# An antibody Fv at the surface of UspA

The starting design is an antibody Fv modelled against the universal stress protein UspA from Micrococcales. Its heavy chain lies over two helices of the target, while its light chain reaches the neighbouring loops and strands.

Target sequence: MTIIVGYTPTPEGEAALEHSLKEAHNHGDELLVVNVSSRSDPPDTTFATDTELDAVRARLEGEGIRYSLRQLVRGKDPAEEILGLAKELDVRGIVIGVRHRTPVGKLLLGSNSQRILLEATCPVIAVKAAKKER

Starting design: VH: QVQLVQSGAEVKKPGSSVKVSCKASGYNFTSGKINWVRQAPGQGLEWMGWIVPRFGITYYNPKFKGRVTITADKSTSTAYMELSSLRSEDTAVYYCARQDPHNVLDYWGQGTTVTVSS VL: DIVMTQSPDSLAVSLGERATINCRSSQSLLSIDGIGYVEWYQQKPGQPPKLLIYKASNRYSGVPDRFSGSGSGTDFTLTISSLQAEDVAVYYCFHAFTLLYTFGGGTKVEIK

Predicted complex (target, then binder):
Amino acid sequence: MTIIVGYTPTPEGEAALEHSLKEAHNHGDELLVVNVSSRSDPPDTTFATDTELDAVRARLEGEGIRYSLRQLVRGKDPAEEILGLAKELDVRGIVIGVRHRTPVGKLLLGSNSQRILLEATCPVIAVKAAKKER
Amino acid sequence: QVQLVQSGAEVKKPGSSVKVSCKASGYNFTSGKINWVRQAPGQGLEWMGWIVPRFGITYYNPKFKGRVTITADKSTSTAYMELSSLRSEDTAVYYCARQDPHNVLDYWGQGTTVTVSS
Amino acid sequence: DIVMTQSPDSLAVSLGERATINCRSSQSLLSIDGIGYVEWYQQKPGQPPKLLIYKASNRYSGVPDRFSGSGSGTDFTLTISSLQAEDVAVYYCFHAFTLLYTFGGGTKVEIK
Repeated sequence: MTIIVGYTPTPEGEAALEHSLKEAHNHGDELLVVNVSSRSDPPDTTFATDTELDAVRARLEGEGIRYSLRQLVRGKDPAEEILGLAKELDVRGIVIGVRHRTPVGKLLLGSNSQRILLEATCPVIAVKAAKKER
Repeated sequence: QVQLVQSGAEVKKPGSSVKVSCKASGYNFTSGKINWVRQAPGQGLEWMGWIVPRFGITYYNPKFKGRVTITADKSTSTAYMELSSLRSEDTAVYYCARQDPHNVLDYWGQGTTVTVSS
Repeated sequence: DIVMTQSPDSLAVSLGERATINCRSSQSLLSIDGIGYVEWYQQKPGQPPKLLIYKASNRYSGVPDRFSGSGSGTDFTLTISSLQAEDVAVYYCFHAFTLLYTFGGGTKVEIK
């Protein structure tokens, strides 16, 4: 089967990627890594640069799993793309990164993460970045 | 240059155990998987299992599950395969192989001959 | 379990002639990108196996261009376009498509 990870070049995106690699190994699954922007000029700030994408590719090559890396620009938000792929491929699940709580203690879910959690018809695993020490 | 160096040949009695080592060098040992493959005299290749050293995740061919234990020591970049309750039909050459770029078995150890005889 | 069935078991080919080895998987080995995930390994007597082809048709680094792979889904072919003396070996197809990895039974290639 396939696992989708919504990747962003952020601490939470890296944590999601790390978790999804573990899941792919445990299940013998193909990992679909998706990095999406709603626009091309300028792209969303979570759109990986060529250097960042090359680093992700090098890491994936070193894992010993089947993978696909897709970087896409769509006229809609990244959630629609990820939800569409998950349905098309009938995936085991979607892995997404979520931010740590804000200083006021509330969990900050971006609109994309919230939409994926609410609309997915498969399991969704939300992964937080490692807790920072003060 | 990537290299996998295995421990030397072993002669064992039926019912005993053998532990073969595979020392990796020339790459990041926590990258990818280490596979174990055996070949009985005059026979084909038989996949036994793998370990992901980064996560400690293993999977064993059900044919060998219960008798095979695969481990890794990240501090020495060494993988191990232990086969217990040895039988004469376990006489074979045992290979380790790296599973890395393009998810392939690109580098192999030299092989370790294990002979099980009374 | 995915069974890998090779044919023929042995093959005798004249020097400089074409050798063709077939492998069939009991289940599809297609990735989400439509790439067949079959590998081919060469083994000479007394040596470990050596990777030749991955992802059905990609030659591994240092592999002569007389070796080519083709196929998709469940049917795969290794071709040696002009057999050389050093190509006398046993050839194995292999998949790592699921948790349980499987080699084919092997095809022994000899000079006729």

Residues are numbered sequentially along each chain, not by an antibody scheme. Binder residues are labelled heavy or light. Every structure and every effect on binding here comes from a computational prediction, and none is measured.

On one helix, heavy F55 rests against target E18, L21, K22 and H25, and heavy R54 forms a salt bridge with target E18. CDR-H1 and CDR-H3 meet target E61 to I65, where another helix ends in a loop. Light Y37 and F97 lie against target R66, light L99 touches target H27 and G28, and light I32 and D33 sit on the strands.

Each round tests a variant of the running best, which at first is the starting design.

## CDR-H1 and the light chain loops

True or false: relative to the running best, heavy S31V would favor binding to the target in round 1? False; predicted binding is about the same.

The serine in CDR-H1 makes a hydrogen bond to the backbone of target G62. Valine has no hydroxyl and leans against that glycine instead. Elsewhere, light L99 gains contact with target N26, and heavy D100 loses its packing on target G62. The position seems to accept either a small polar or a small nonpolar side chain. The serine stays.

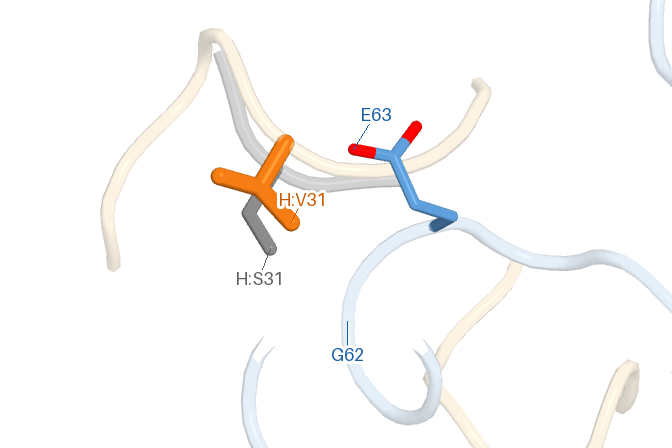
Heavy S31V near target G62 and E63, with the old side chain in gray, the new one in orange and the target's residues in blue. In every panel, a dashed line is a polar contact in that particular model; the text follows the consensus of the predictions, so the two can differ.

How is binding affected by light D33Y in round 2? Negatively, and by a large margin in the prediction.

The aspartate in CDR-L1 has two polar partners on a target strand: a hydrogen bond with S68 and a salt bridge with R70. Tyrosine makes neither and simply packs against target S68, which light I32 no longer touches. A neutral ring is probably a poor substitute for a compact carboxylate facing an arginine. The mutation is dropped.

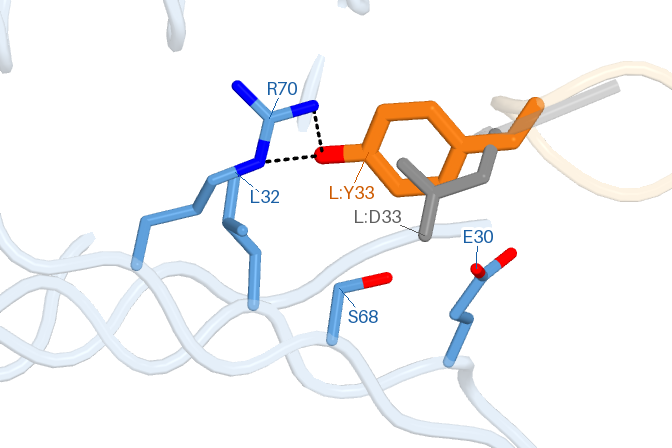
Light D33Y with target E30, L32, S68 and R70.

Is it correct to say that the heavy K33R variant of round 3 outperforms the running best in binding the target? Incorrect; it is predicted to underperform.

This CDR-H1 lysine links both helical regions, lying against target H25 and donating a hydrogen bond to the backbone of target G64. Arginine keeps the positive charge but makes only a hydrogen bond to target H25. Heavy F55 also loses target L21, heavy D100 loses its packing on target G62, and heavy H102 loses one hydrogen bond to target E61. The broader tip of arginine may fit this space less well, so equal charge is not enough. The lysine is kept.

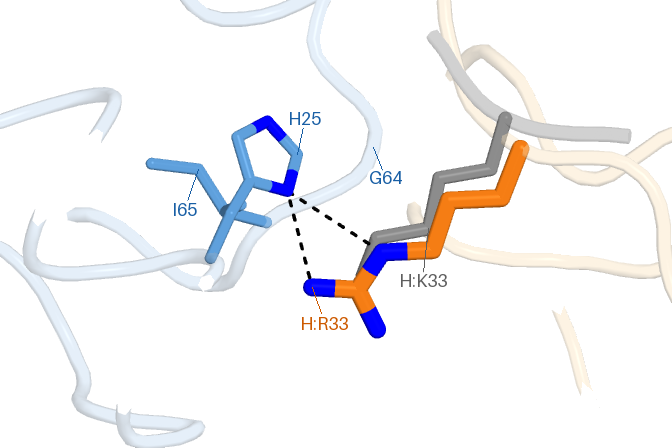
Heavy K33R with target H25, G64 and I65.

How does light L99F, in round 4, alter the way the binder recognises the target? Predicted recognition worsens sharply.

The leucine in CDR-L3 sits against target H27 and G28, where a helix turns into a loop. With phenylalanine, the model cannot place the binder reliably, so there are no new contacts to interpret. One possibility is that a rigid ring is too bulky this close to the target's backbone. The leucine stays.

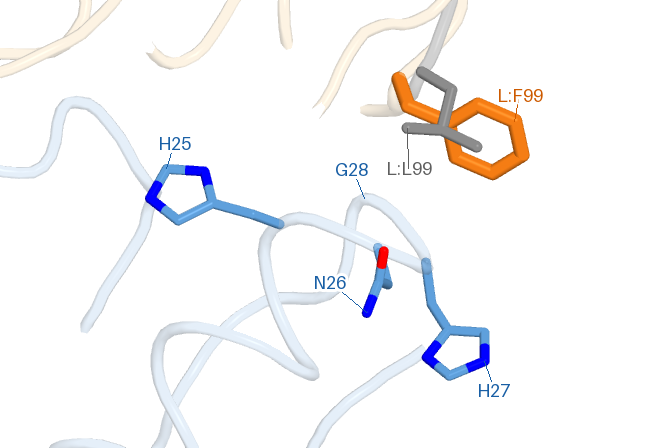
Light L99F with target H25, N26, H27 and G28.

True or false: light D33L would favor binding over the running best in round 5? False; it is predicted to disfavor binding strongly.

Leucine is much closer to aspartate in shape than tyrosine is, but it is nonpolar. It touches target S68 and gives up both the hydrogen bond there and the salt bridge with target R70. Light I32 again loses target S68, while light L99 picks up target N26. Two differently sized replacements now point to the missing carboxylate as the likely cause. The aspartate remains.

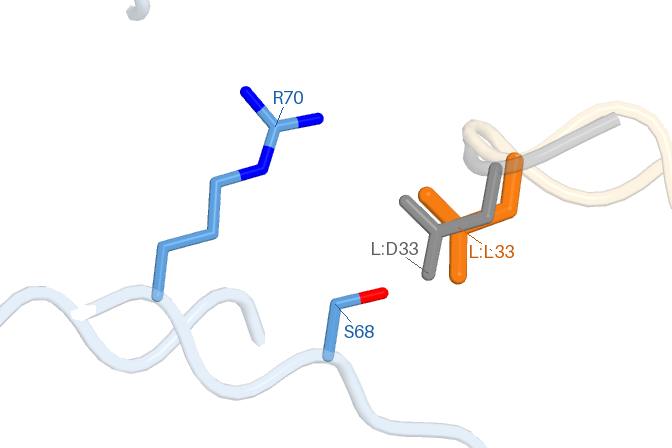
Light D33L with target S68 and R70.

## CDR-H2 and the surrounding loops

How is binding affected by heavy F55L together with light G34N in round 6? Positively, according to the prediction.

In CDR-H2, the phenylalanine covers target E18, L21, K22 and H25, whereas leucine packs only against target K22, whose long hydrocarbon stem can suit a nonpolar partner. Light position 34, in CDR-L1, has no lasting contact with the target as either glycine or asparagine. Heavy K33 loses its packing on target H25, heavy D100 loses its packing on target G62, and heavy H102 loses one hydrogen bond to target E61.

These losses do not explain the gain, and neither mutation can be credited alone. Both are carried forward in the new running best.

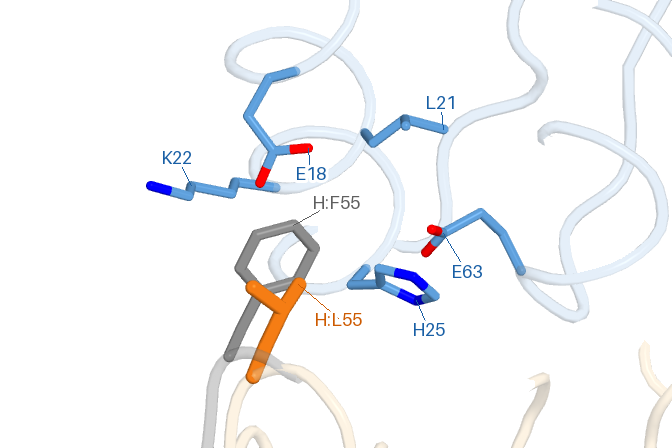
Heavy F55L with target E18, L21, K22, H25 and E63.

Is it correct to say that the heavy R54P variant of round 7 binds better than the running best? Incorrect; its predicted performance is far poorer.

In the running best, this arginine forms salt bridges with target E18 and E63, one on each helix, despite lying near the positive charge of target R59. Proline makes no sustained contact. Heavy L55 also comes off target K22, and heavy N103 stops packing against target I65. Losing both salt bridges is a likely cause, though proline may also distort CDR-H2 by restricting its backbone. The arginine is kept.

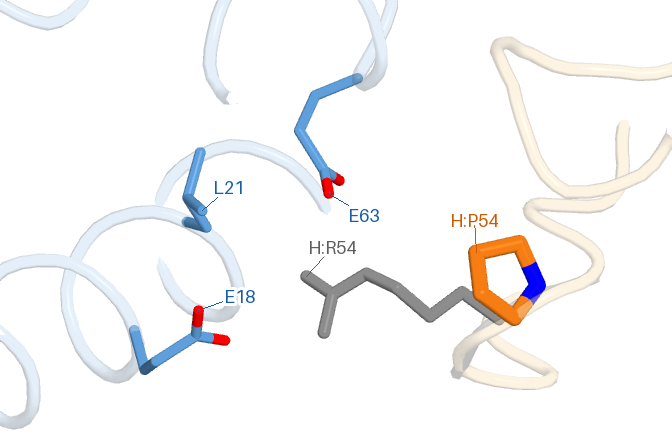
Heavy R54P with target E18, L21 and E63.

How does light D33Y alter recognition of the target in round 8, now on the updated running best? Recognition is again predicted to be much worse.

This time the tyrosine lies against both target S68 and R70 and makes a hydrogen bond to the arginine. The salt bridge and the hydrogen bond to target S68 are still lost, as is the contact between light I32 and target S68. Reaching the arginine with a neutral group apparently does not replace pairing with its charge. The aspartate stays.

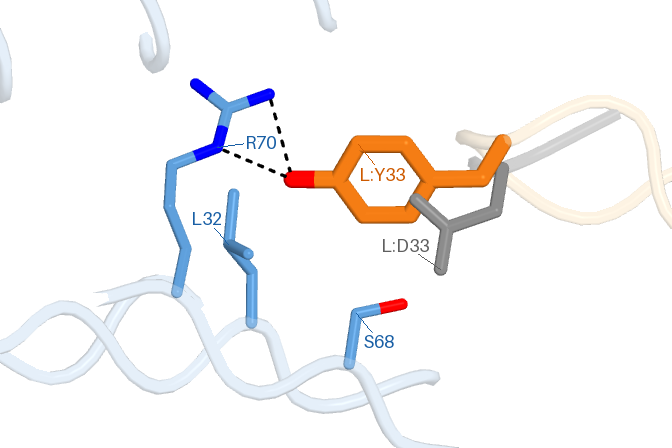
Light D33Y with target L32, S68 and R70.

True or false: heavy G32R combined with heavy K33Y would favor binding in round 9? False; the pair is predicted to disfavor it heavily.

Before the change, heavy G32 makes a backbone-to-backbone hydrogen bond with target G62, and heavy K33 bonds to the backbone of target G64. The variant yields no dependable binding arrangement. Arginine may crowd an approach that glycine allows, or tyrosine may fail to stand in for the lysine's amino group, but this round cannot separate the two. Neither mutation is kept.

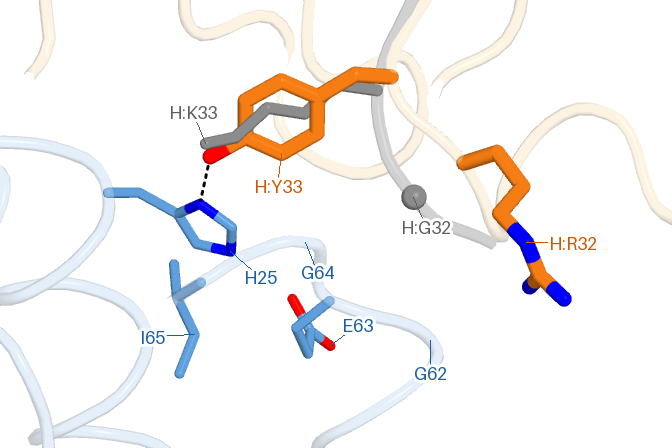
Heavy G32R and heavy K33Y with target H25, G62, E63, G64 and I65.

How is binding affected by heavy L55A in round 10? Very negatively, the model predicts.

The leucine packs against target K22. Once it is cut back to a methyl group, the model no longer settles on a position for the binder. Phenylalanine and leucine both reach this helix, so alanine is plausibly too short to give the support needed. The leucine remains.

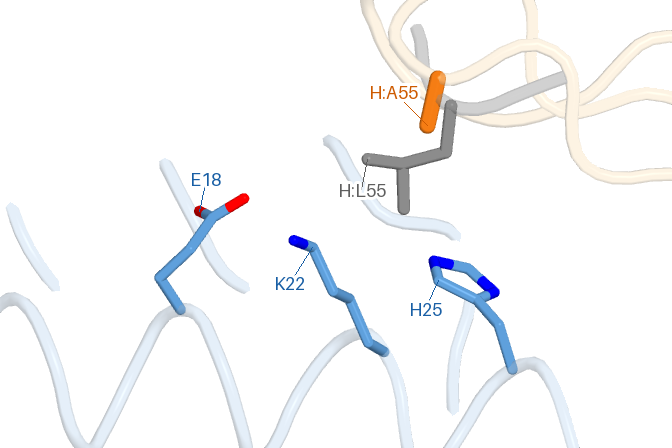
Heavy L55A with target E18, K22 and H25.

Is it correct to say that heavy H102R with light D33H, in round 11, outperforms the running best? Incorrect; predicted binding falls far behind.

Heavy H102, in CDR-H3, holds target E61 through a backbone hydrogen bond, and light D33 pairs with target S68 and R70. The double mutant has no trustworthy modelled placement. Losing the aspartate could be enough, given the earlier rounds, so the effect of arginine at heavy position 102 remains unknown. Both mutations are dropped.

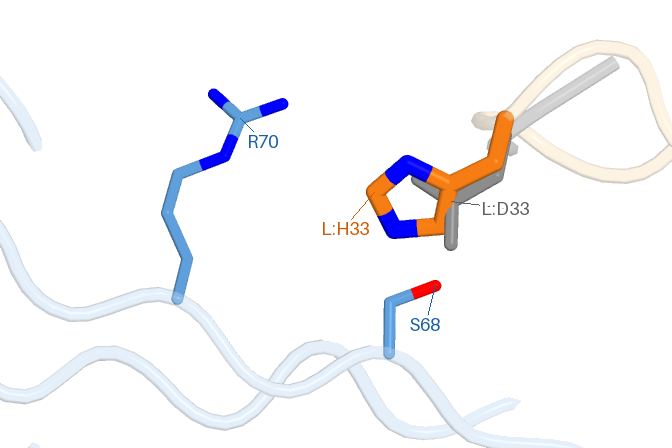
Light D33H with target S68 and R70.

## CDR-H3 at the end of a target helix

How does heavy P101H alter the way the binder recognises the target in round 12? Recognition is predicted to improve.

Proline and histidine both only graze target E61, so direct contact does not account for the gain. Two residues along, heavy N103 regains the hydrogen bond to the backbone of target I65 that it makes in the starting design. Removing proline's constraint may let CDR-H3 settle more comfortably. The mutation joins the running best.

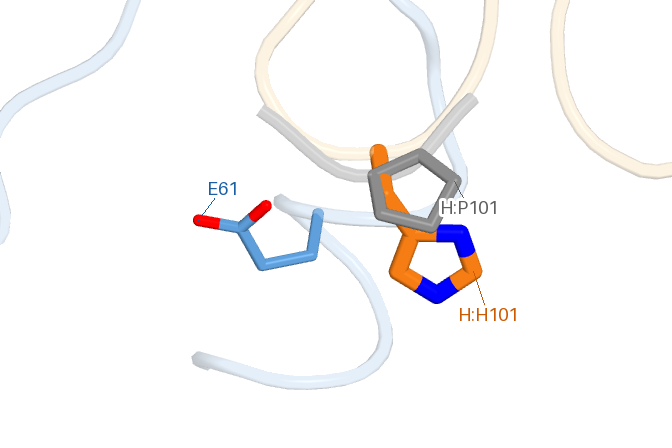
Heavy P101H with target E61.

True or false: relative to the running best, heavy D100V would favor binding in round 13? True; binding is predicted to be stronger.

The aspartate only brushes target E61, G62, E63 and G64, which places a negative charge near two glutamates. Valine removes that charge and packs against target G62. Heavy K33 gains a hydrogen bond to target H25, while heavy S31 loses its bond to the backbone of target G62. A compact nonpolar group probably suits the exposed glycine better and avoids repulsion from its acidic neighbours. The valine is carried forward.

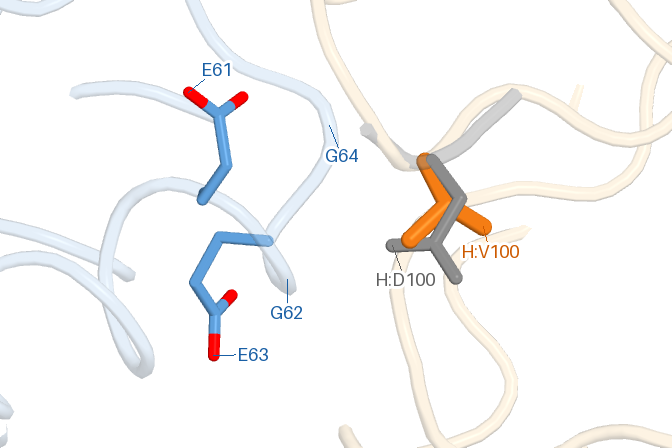
Heavy D100V with target E61, G62, E63 and G64.

## Nonpolar contacts in CDR-L1 and CDR-H2

How is binding affected by light I32L in round 14? It isn't, really; the prediction is about level.

The isoleucine nestles among target T2, E30, L32, S68 and L89, and its backbone makes a hydrogen bond to target E30. Leucine keeps all of this except the touch on target S68. The patch seems to accept either branched side chain. It also suggests that losing this same touch is not the main cost of the light D33 mutations. The isoleucine stays.

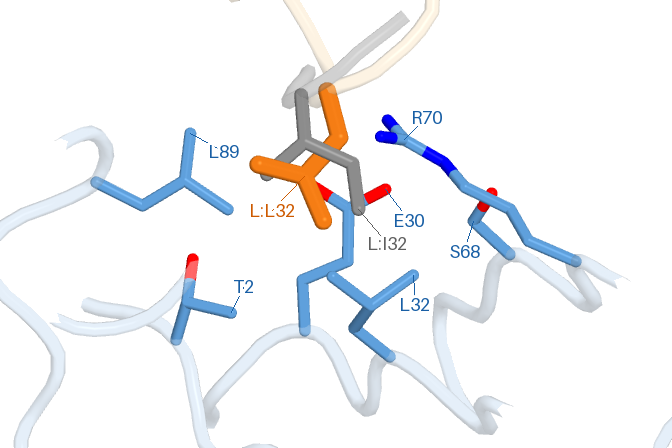
Light I32L with target T2, E30, L32, S68, R70 and L89.

Is it correct to say that the heavy L55W variant of round 15 outperforms the running best in binding the target? Incorrect; predicted performance is on par.

Tryptophan widens the contact from target K22 alone to target L21, K22 and H25, while light L99 loses target N26. The helix evidently has room for a large ring. Taken with the alanine result, this suggests that the position needs enough nonpolar bulk to reach the helix, with little gained beyond leucine. The running best is unchanged.

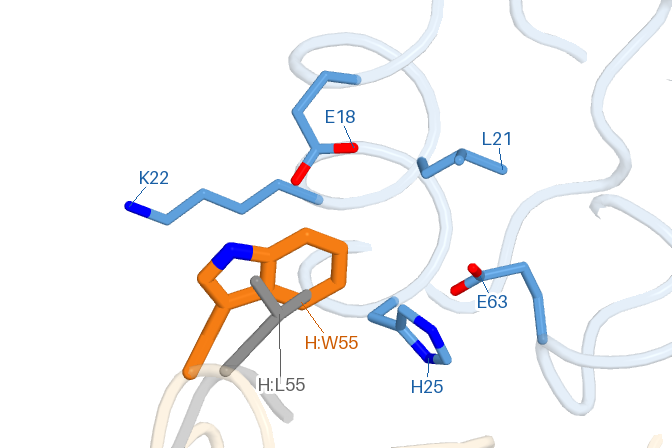
Heavy L55W with target E18, L21, K22, H25 and E63.

## The whole interface

The best design overall carries heavy F55L, D100V and P101H together with light G34N. It is predicted to bind far better than the starting design, and its interface is modelled with confidence.

Final design: VH: QVQLVQSGAEVKKPGSSVKVSCKASGYNFTSGKINWVRQAPGQGLEWMGWIVPRLGITYYNPKFKGRVTITADKSTSTAYMELSSLRSEDTAVYYCARQVHHNVLDYWGQGTTVTVSS VL: DIVMTQSPDSLAVSLGERATINCRSSQSLLSIDNIGYVEWYQQKPGQPPKLLIYKASNRYSGVPDRFSGSGSGTDFTLTISSLQAEDVAVYYCFHAFTLLYTFGGGTKVEIK

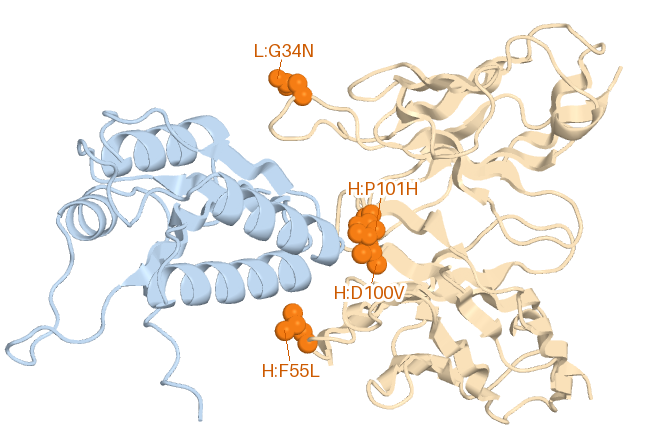
The whole final complex, with the target in pale blue, the binder in pale orange and the side chains that differ from the start as orange spheres.

## What this target wants from a binder

The predictions favor matched charges at two sites: aspartate at light 33 for target S68 and R70, and arginine at heavy 54 for target E18 and E63. They also favor lysine at heavy 33, spanning target H25 and the backbone of target G64. Heavy G32, H102 and N103 make hydrogen bonds along target E61 to I65, and light Y37 and F97 cover target R66, though none of these is tested alone.

For packing, the predictions favor valine over aspartate at heavy 100, against target G62, and leucine at light 99, against target N26 to G28. Leucine or tryptophan serves at heavy 55, and isoleucine or leucine at light 32. Histidine is preferred to proline at heavy 101, perhaps through the shape of the loop.

The predictions argue against removing the light 33 carboxylate, placing proline at heavy 54 or arginine at heavy 33, shrinking heavy 55 to alanine, putting phenylalanine at light 99, and combining heavy G32R with K33Y. Extra contacts alone are no guide to better predicted binding on this surface.